# Side-chain replacements in a minibinder against a Microterricola ASCH domain-containing protein

The target was an ASCH domain-containing protein from Microterricola.

Target sequence: MSFPTVDGLRTMELGHPGSSRTFLNDCVLNGTKRATAGLLSEYVDEGEPWEHVGERMVLVDDDTQPLGTIEITRVEETTFAEVTWEFAAAEGEGYADLAEWRSTHVEFWARSGDTVTDDTPVLCIYFDLISRGGVLHPAG

Starting binder sequence: MRGFRQSSMSRLDNLVYFYERDPERAPEYIAAAREILASMEERGNPAGLERVRERVEALERRFSR

Predicted starting complex, target first:
Amino acid sequence: MSFPTVDGLRTMELGHPGSSRTFLNDCVLNGTKRATAGLLSEYVDEGEPWEHVGERMVLVDDDTQPLGTIEITRVEETTFAEVTWEFAAAEGEGYADLAEWRSTHVEFWARSGDTVTDDTPVLCIYFDLISRGGVLHPAG
Amino acid sequence: MRGFRQSSMSRLDNLVYFYERDPERAPEYIAAAREILASMEERGNPAGLERVRERVEALERRFSR
Repeated sequence: MSFPTVDGLRTMELGHPGSSRTFLNDCVLNGTKRATAGLLSEYVDEGEPWEHVGERMVLVDDDTQPLGTIEITRVEETTFAEVTWEFAAAEGEGYADLAEWRSTHVEFWARSGDTVTDDTPVLCIYFDLISRGGVLHPAG
Repeated sequence: MRGFRQSSMSRLDNLVYFYERDPERAPEYIAAAREILASMEERGNPAGLERVRERVEALERRFSR
């Protein structure tokens, strides 16, 4: 669809469609996934603002149906080399160590044509699930 | 894993995934690709627009076969 919003809130679309997205969405919904990363170059290429602390976003499935609402709690710009274990663990995806996080993300971004080096700017975004279970209306 | 906000290029690649599983729905995927491009144009033609336009045109050719 378009760069979607749901009820005026930006959407969170995790991973690739299908079982990968289902797995990542389940990690958010069960509380283990509390962070994710983006490449700053993608925000620039898209003309999209960074997420900000206090922003609410809607977690969606392959059909853009709302699964829950998250709230951004922390936003940090860093380089790929300086991504911390605290962040990698907060992603809640079962990484054993930073080396696994790094190799997974190099491969993941390379598939979409994004070459990542130690100096590549990365946005590390933390969030909490604040509502789950079906259609959720924004507060306010 | 990919960042929680999908790029336009990533969303276009997802359409290839859907097309390969169900090519008879190609018109829907072409329409979705065109909507992605239009959305970027509405945001003031950001720096990545030409790359996205080229990918959309390539997908239109591929999916029309």

All structures and binding effects described here were computed rather than measured, and experiments might show otherwise.

## Candidate 1

Replacing binder Ser8 with Ala, Glu35 with Asp and Pro46 with Arg lowered predicted affinity. These positions lay in the first helix, the second helix and a loop, respectively. Neither this candidate nor the starting binder could be placed reliably on the target, so contacts offered no explanation. The starting binder remained the working design.

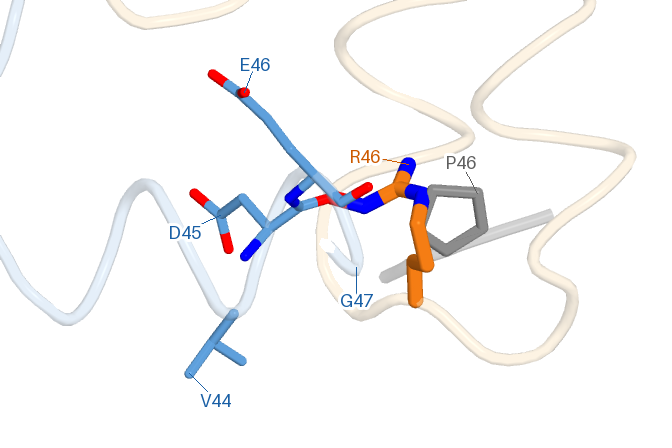
Binder Pro46 to Arg near target Val44, Asp45 and Glu46, with the old side chain gray, the new one orange and target residues blue. The close-ups each come from a single predicted structure, whose polar contacts are dashed; the description keeps to bonds found in a majority of the models.

## Candidate 2

Glu24 to Ser, in a binder loop, and Glu35 to Ala, in the second helix, gave a candidate predicted to bind about as tightly as the working design. Removing these negative charges left the binding mode unresolved, and neither replacement was kept.

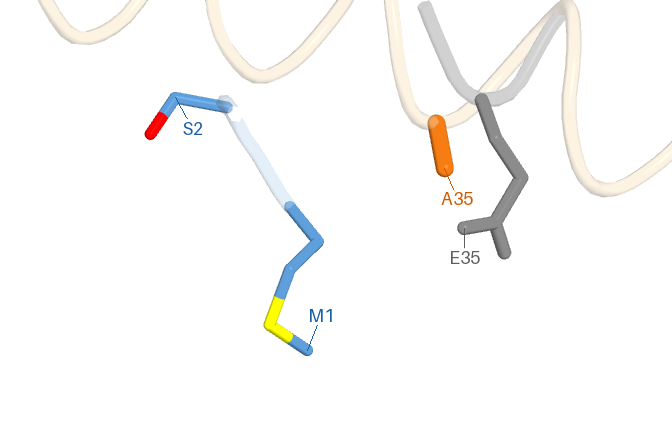
Binder Glu35 to Ala, with target Met1 and Ser2.

## Candidate 3

Predicted binding by the variant carrying Arg2 to Gln, Met9 to Glu and Ala47 to Glu trailed that of the working design. The replacements made the binder's N-terminal loop, first helix and a later loop more negative. Without a dependable pose, the decline could not be traced to any particular repulsion.

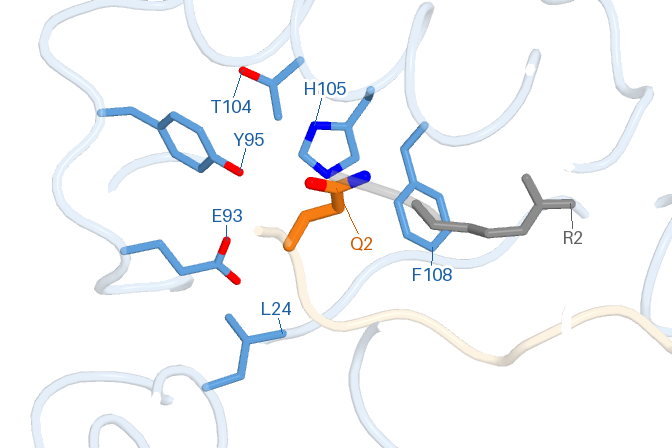
Binder Arg2 to Gln near target Glu93, Tyr95 and Phe108, with the old binder superposed on the new pose.

## Candidate 4

Changing binder Phe4 to Asp and Ile36 to Val left predicted affinity essentially unchanged. A defined pose did emerge, in which loop residue Asp4 formed a backbone hydrogen bond with target Gly15, rested against Ala37 and hydrogen-bonded to His105. It also lay near target Glu91, whose like charge may have offset those gains. Val36, in the second helix, made no persistent contact. The pair was not retained.

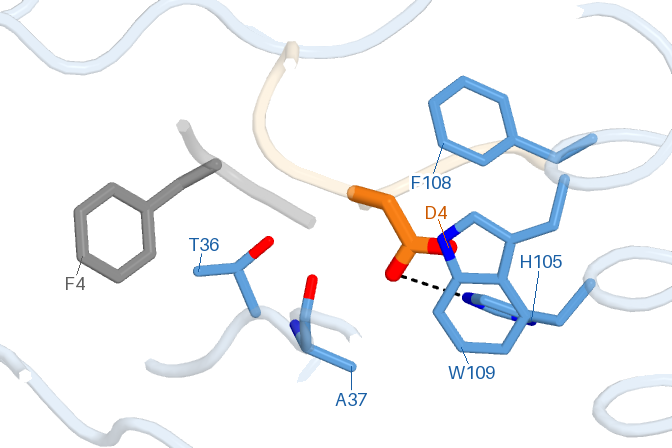
Binder Phe4 to Asp near target Thr36, Ala37 and His105, with the old binder superposed on the new pose.

## Candidate 5

Arg11 to Trp and Asn14 to Phe were evaluated together, and the result was a looser predicted binder than the working design. Both exchanged polar side chains on the binder's first helix for bulky aromatics. The placement stayed uncertain, leaving the cause unknown.

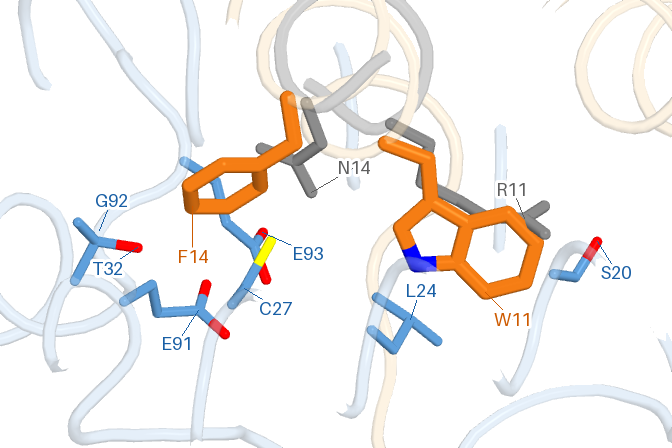
Binder Arg11 to Trp and Asn14 to Phe near target Ser20, Leu24 and Glu93, with the old binder superposed on the new pose.

## Candidate 6

With Arg5 to Phe, Arg11 to Tyr and Glu35 to Trp, modelled binding fell behind that of the working design. Aromatic rings replaced charges in the binder's N-terminal loop and first two helices. Such rings generally need a complementary surface to bury against, and no credible pose showed one.

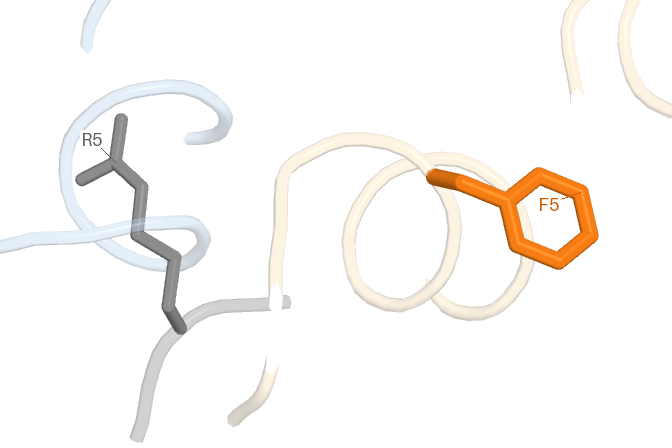
Binder Arg5 to Phe, with the old binder superposed on the new pose and no target residue near enough to draw.

## Candidate 7

Met40 to Trp, in the binder's second helix, and Ala47 to Gln, in the following loop, kept computed affinity about where it was. The larger side chains did not settle the binder onto a site, and the working design was unchanged.

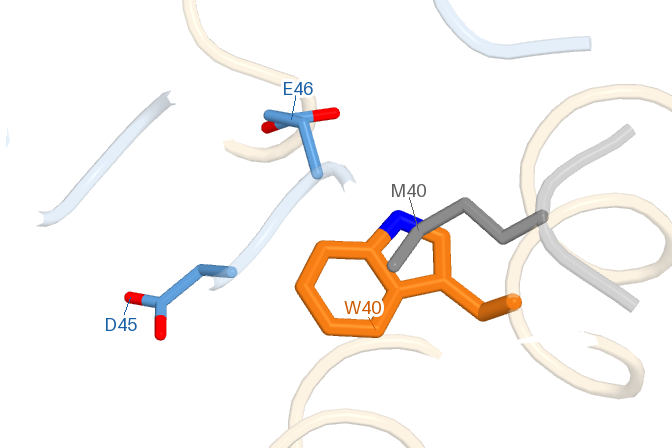
Binder Met40 to Trp, with target Asp45 and Glu46.

## Candidate 8

The candidate combining Met1 to Leu, at the binder's N-terminus, with Arg11 to Trp was predicted to bind more loosely than the working design. No reliable contacts were available. Every candidate with an aromatic at position 11 had now fared worse, which suggested a preference for arginine there, although that change was never made alone.

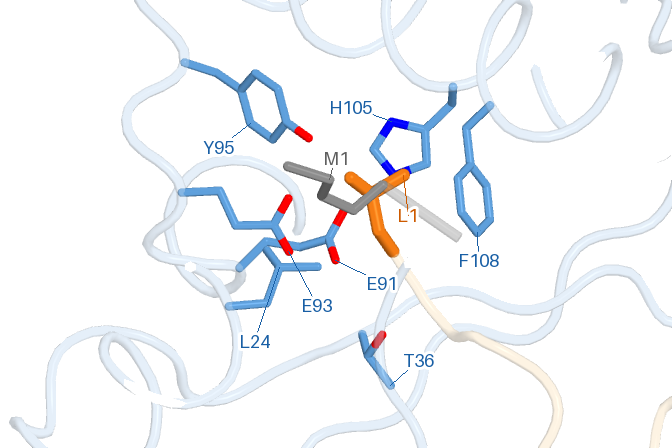
Binder Met1 to Leu, with target Leu24, Tyr95 and Phe108.

## Candidate 9

Expected binding by the Tyr17 to Arg and Gly48 to Ala variant resembled that of the working design. The replacements lay in the binder's first and third helices. Alanine usually stabilizes a helix relative to glycine, but the complex remained poorly defined and neither change was adopted.

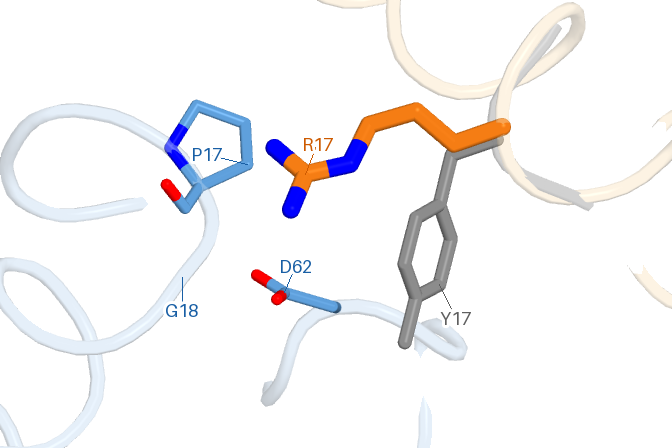
Binder Tyr17 to Arg near target Pro17, Gly18 and Asp62, with the old binder superposed on the new pose.

## Candidate 10

Changing binder Asn14 to Ser and Ala47 to Pro raised predicted affinity greatly. The previously uncertain binder now took a defined pose, with Ser14 on the first helix hydrogen-bonding to target His16 and Pro47 in a loop lying against target Asp45.

A small hydroxyl side chain may have fitted beside the histidine better than asparagine or the earlier phenylalanine. Proline may have stiffened its loop in a way that alanine, glutamate and glutamine could not. Their contributions could not be separated, and both entered the working design.

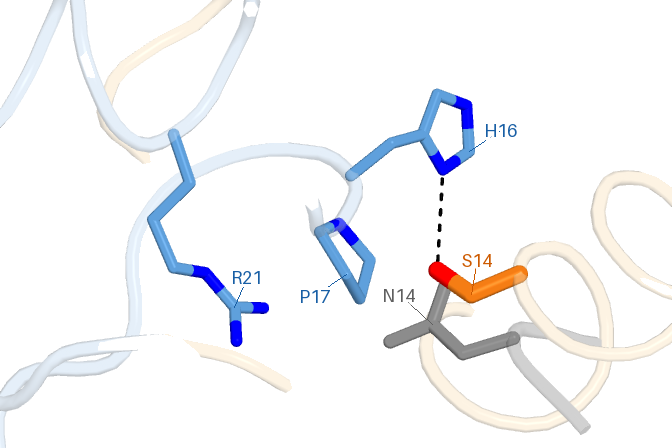
Binder Asn14 to Ser, with target His16, Pro17 and Arg21.

## Candidate 11

Arg2 to Pro, Ser10 to His and Ser39 to Asp together produced a tighter predicted binder than the working design. Binder Arg2 had made a backbone hydrogen bond with target Gly15 and lain against Glu93, Tyr95, Thr104 and Phe108. Proline lost that bond and settled against target Thr104, His105 and Phe108.

On the first helix, Ser10 had only grazed target Ser112, whereas His10 hydrogen-bonded to target Glu42 and packed against Phe108 and Ser112. Its polar ring plausibly suited this mixed acidic and aromatic surface. Position 39, in the second helix, had no lasting contact before or after. Binder Met1 also gained packing with target Phe108, and binder Arg5 with target Met57. All three replacements were carried forward.

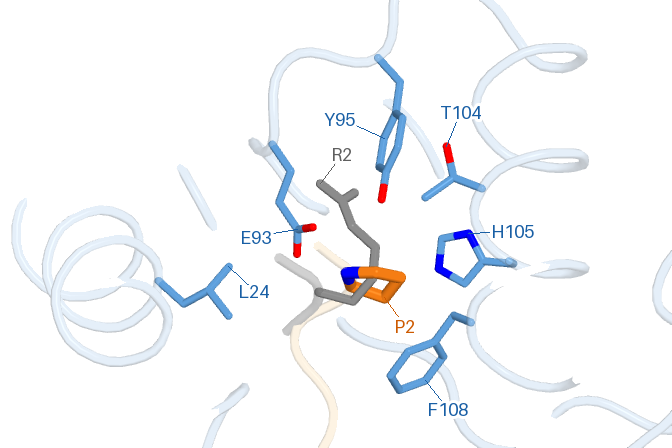
Binder Arg2 to Pro, with target Thr104, His105 and Phe108.

## Candidate 12

Predicted binding by the variant with Pro2 to Trp, Gly3 to Leu and Arg51 to Gln fell far short of the working design's. The defined pose disappeared. Binder Pro2 had rested on the target helix bearing Phe108, and the Gly3 backbone had hydrogen-bonded to target Thr36 and Glu93. Arg51, in the third helix, had formed salt bridges with target Asp45 and Asp114. Crowding of the loop, loss of the positive charge, or both could have been responsible.

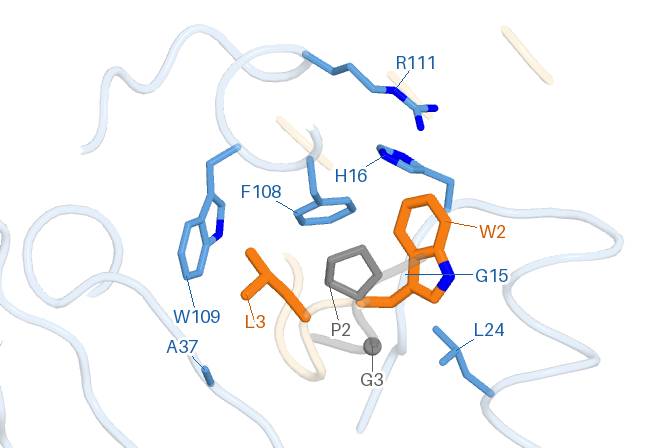
Binder Pro2 to Trp and Gly3 to Leu, with target Gly15, Ala37 and Phe108.

## Candidate 13

Phe4 to Tyr, Ser8 to Thr and Tyr17 to Asn sharply lowered the binder's predicted affinity. Tyr4 packed against target Met12, Tyr43 and Glu51, where phenylalanine had made only glancing contacts, and Thr8 preserved serine's hydrogen bonding to target Glu46.

Asn17, however, gave up tyrosine's packing on target His16 and merely brushed Arg111. Binder Phe18 also lost target Pro17, which binder Ser14 now touched. Weakened aromatic packing along the first helix was therefore a plausible but unproven cause. The candidate was discarded.

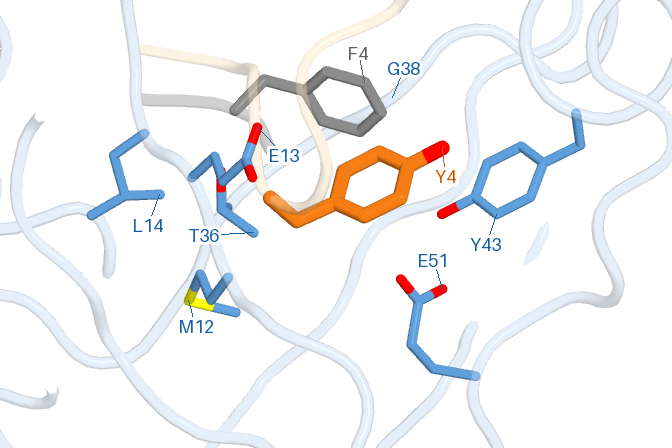
Binder Phe4 to Tyr, with target Met12, Tyr43 and Glu51.

## Candidate 14

Met1 to Phe with Arg43 to Asn yielded a binder modelled to be about as tight as the working design. Binder Met1 had packed against target Gly15, His16 and Phe108, while Phe1 only skimmed target Ser20 and Thr104. In the second helix, position 43 traded a salt bridge with target Glu46 for packing on the target's Met1 and a hydrogen bond to its backbone. Binder Arg55 gained a hydrogen bond to the backbone of target Arg111. Gains and losses may have cancelled, and neither replacement was kept.

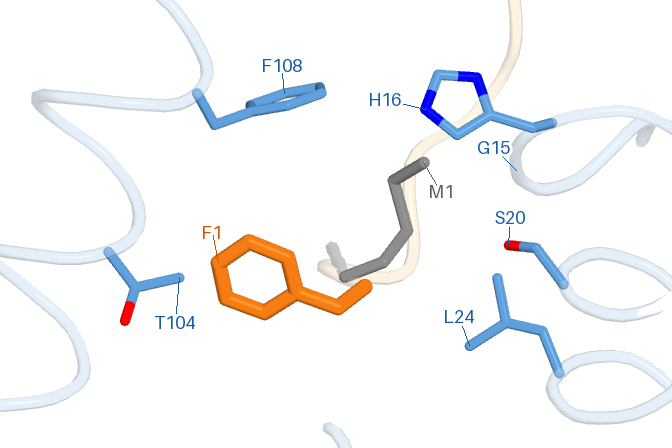
Binder Met1 to Phe, with target His16, Ser20, Thr104 and Phe108.

## Candidate 15

Computed binding by the Gly3 to Ala and His10 to Thr variant trailed that of the working design. Ala3 touched target Phe108 but lost glycine's backbone hydrogen bonds to Thr36 and Glu93. Thr10 hydrogen-bonded to target Ser112 but no longer reached Glu42 or Phe108.

Although binder Met1 gained contact with target Leu24, binder Arg5 lost target Met57, and binder Gln6 lost its backbone pairing with target Glu13. Even a methyl group at position 3 may have displaced the loop, though losing the histidine could equally have mattered. The working design stood.

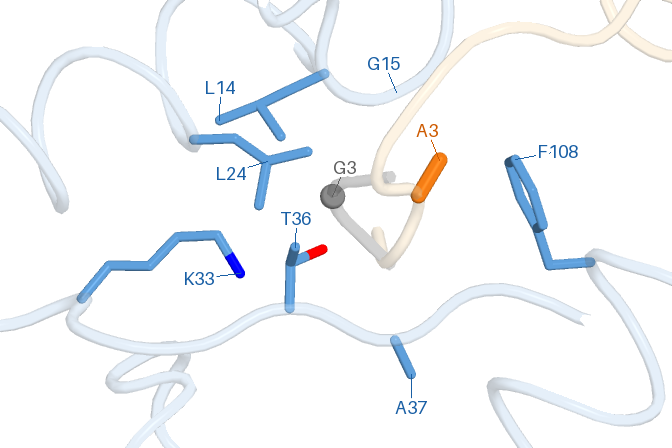
Binder Gly3 to Ala, with target Thr36, Ala37 and Phe108.

## Candidate 16

Arg5 to Tyr, Tyr17 to Arg and Phe18 to Leu greatly reduced predicted affinity, and the binder could no longer be placed with confidence. In the N-terminal loop, Arg5 had formed salt bridges with target Glu48 and Glu51 and packed against Phe3, Met12 and Met57, despite the nearby target Arg10. Binder Tyr17 and Phe18 had covered target His16 and Pro17. The candidate probably suffered from losing charge pairing, ring packing or both, and it was set aside.

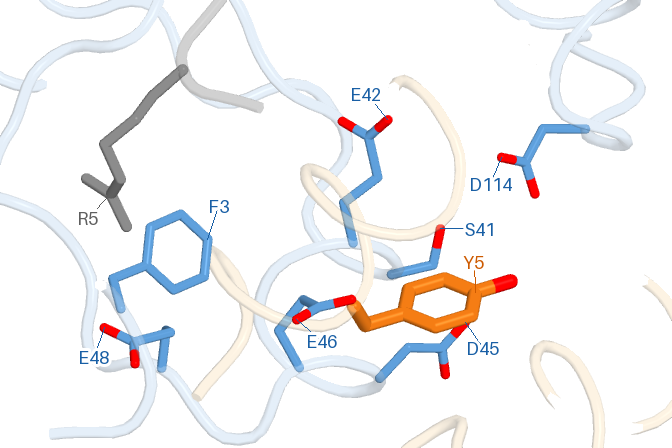
Binder Arg5 to Tyr near target Phe3, Glu46 and Glu48, with the variant superposed on the earlier design's pose.

## Candidate 17

Met1 to Ser and Phe4 to Thr gave a tighter predicted binder than the working design. Ser1 exchanged methionine's packing for a hydrogen bond to target Glu93 and backbone hydrogen bonds with Thr36 and Ala37. Unlike the loosely engaged phenylalanine, Thr4 nestled against target Met12, Glu51, Met57 and Ile125, hydrogen-bonded to Glu51 and paired its backbone with that of Glu13.

Binder Gln6 also rearranged. Its backbone pairing with target Glu13 gave way to a different hydrogen bond to that backbone, and it packed against target Gly15 instead of bonding to it. Small hydroxyl side chains may have let the loop lie closer to the target. The two replacements shared the credit and were retained.

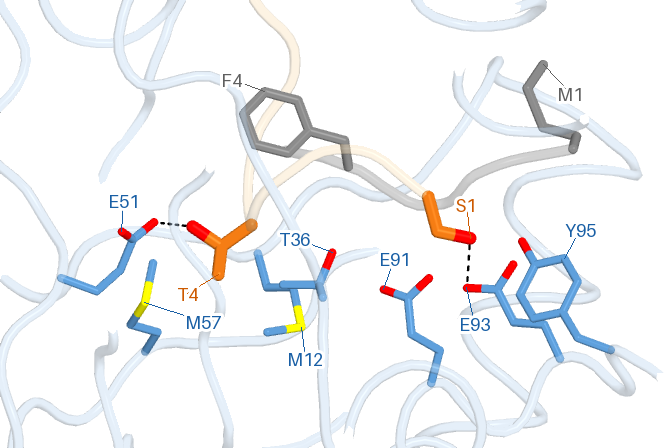
Binder Phe4 to Thr and Met1 to Ser near target Met12, Thr36, Glu51 and Glu93, with the old binder superposed on the new pose.

## The final design and the target's preferences

Candidate 17 was the best design overall, with a confidently modelled interface and far better predicted binding than the start. It carried Met1 to Ser, Arg2 to Pro, Phe4 to Thr, Ser10 to His, Asn14 to Ser, Ser39 to Asp and Ala47 to Pro.

Final binder sequence: SPGTRQSSMHRLDSLVYFYERDPERAPEYIAAAREILADMEERGNPPGLERVRERVEALERRFSR

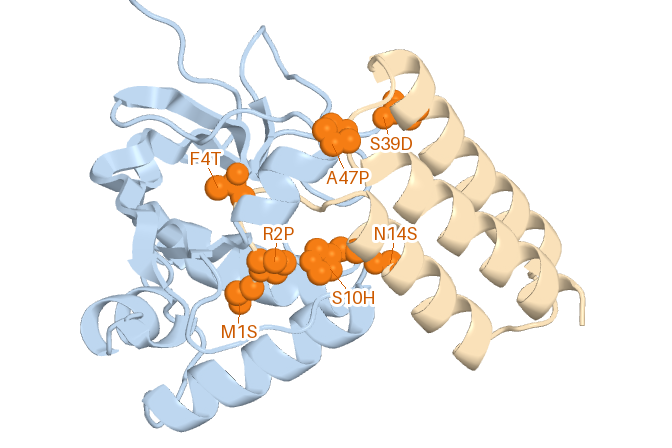
The whole final complex, with the target pale blue, the binder pale orange and side chains that differ from the start as orange spheres.

The predictions favored a compact N-terminal loop able to hydrogen-bond through its backbone. That meant binder Ser1 and Gly3 beside target Thr36 and Ala37, Pro2 against target Phe108, and Thr4 by target Met12 and Glu51, followed by a positive Arg5 paired with target Glu48.

On the binder's first helix, they favored small hydroxyl side chains at positions 8 and 14, facing target Glu46 and His16, and a polar ring at position 10, reaching target Glu42 and Phe108. Binder Asp13 paired with target Arg111, and aromatics at 17 and 18 covered target His16 and Pro17.

At the acidic patch formed by target Asp45, Glu46 and Asp114, the favored arrangement had binder Pro47 and Gly48 close against Asp45 and a positive Arg51 bridging both aspartates. Binder Arg43 paired with target Glu46 but appeared more replaceable. Binder Asp39, which lacked steady contacts when introduced, engaged target Met1 and Ser2 in the final model.

Because replacements always came in groups, these preferences remained inferences. Within that limit, the predictions disfavored bulky replacements in the N-terminal loop, any enlargement of Gly3, aromatics at position 11, and removal of the rings at 10, 17 and 18 or the positive charges at 5 and 51.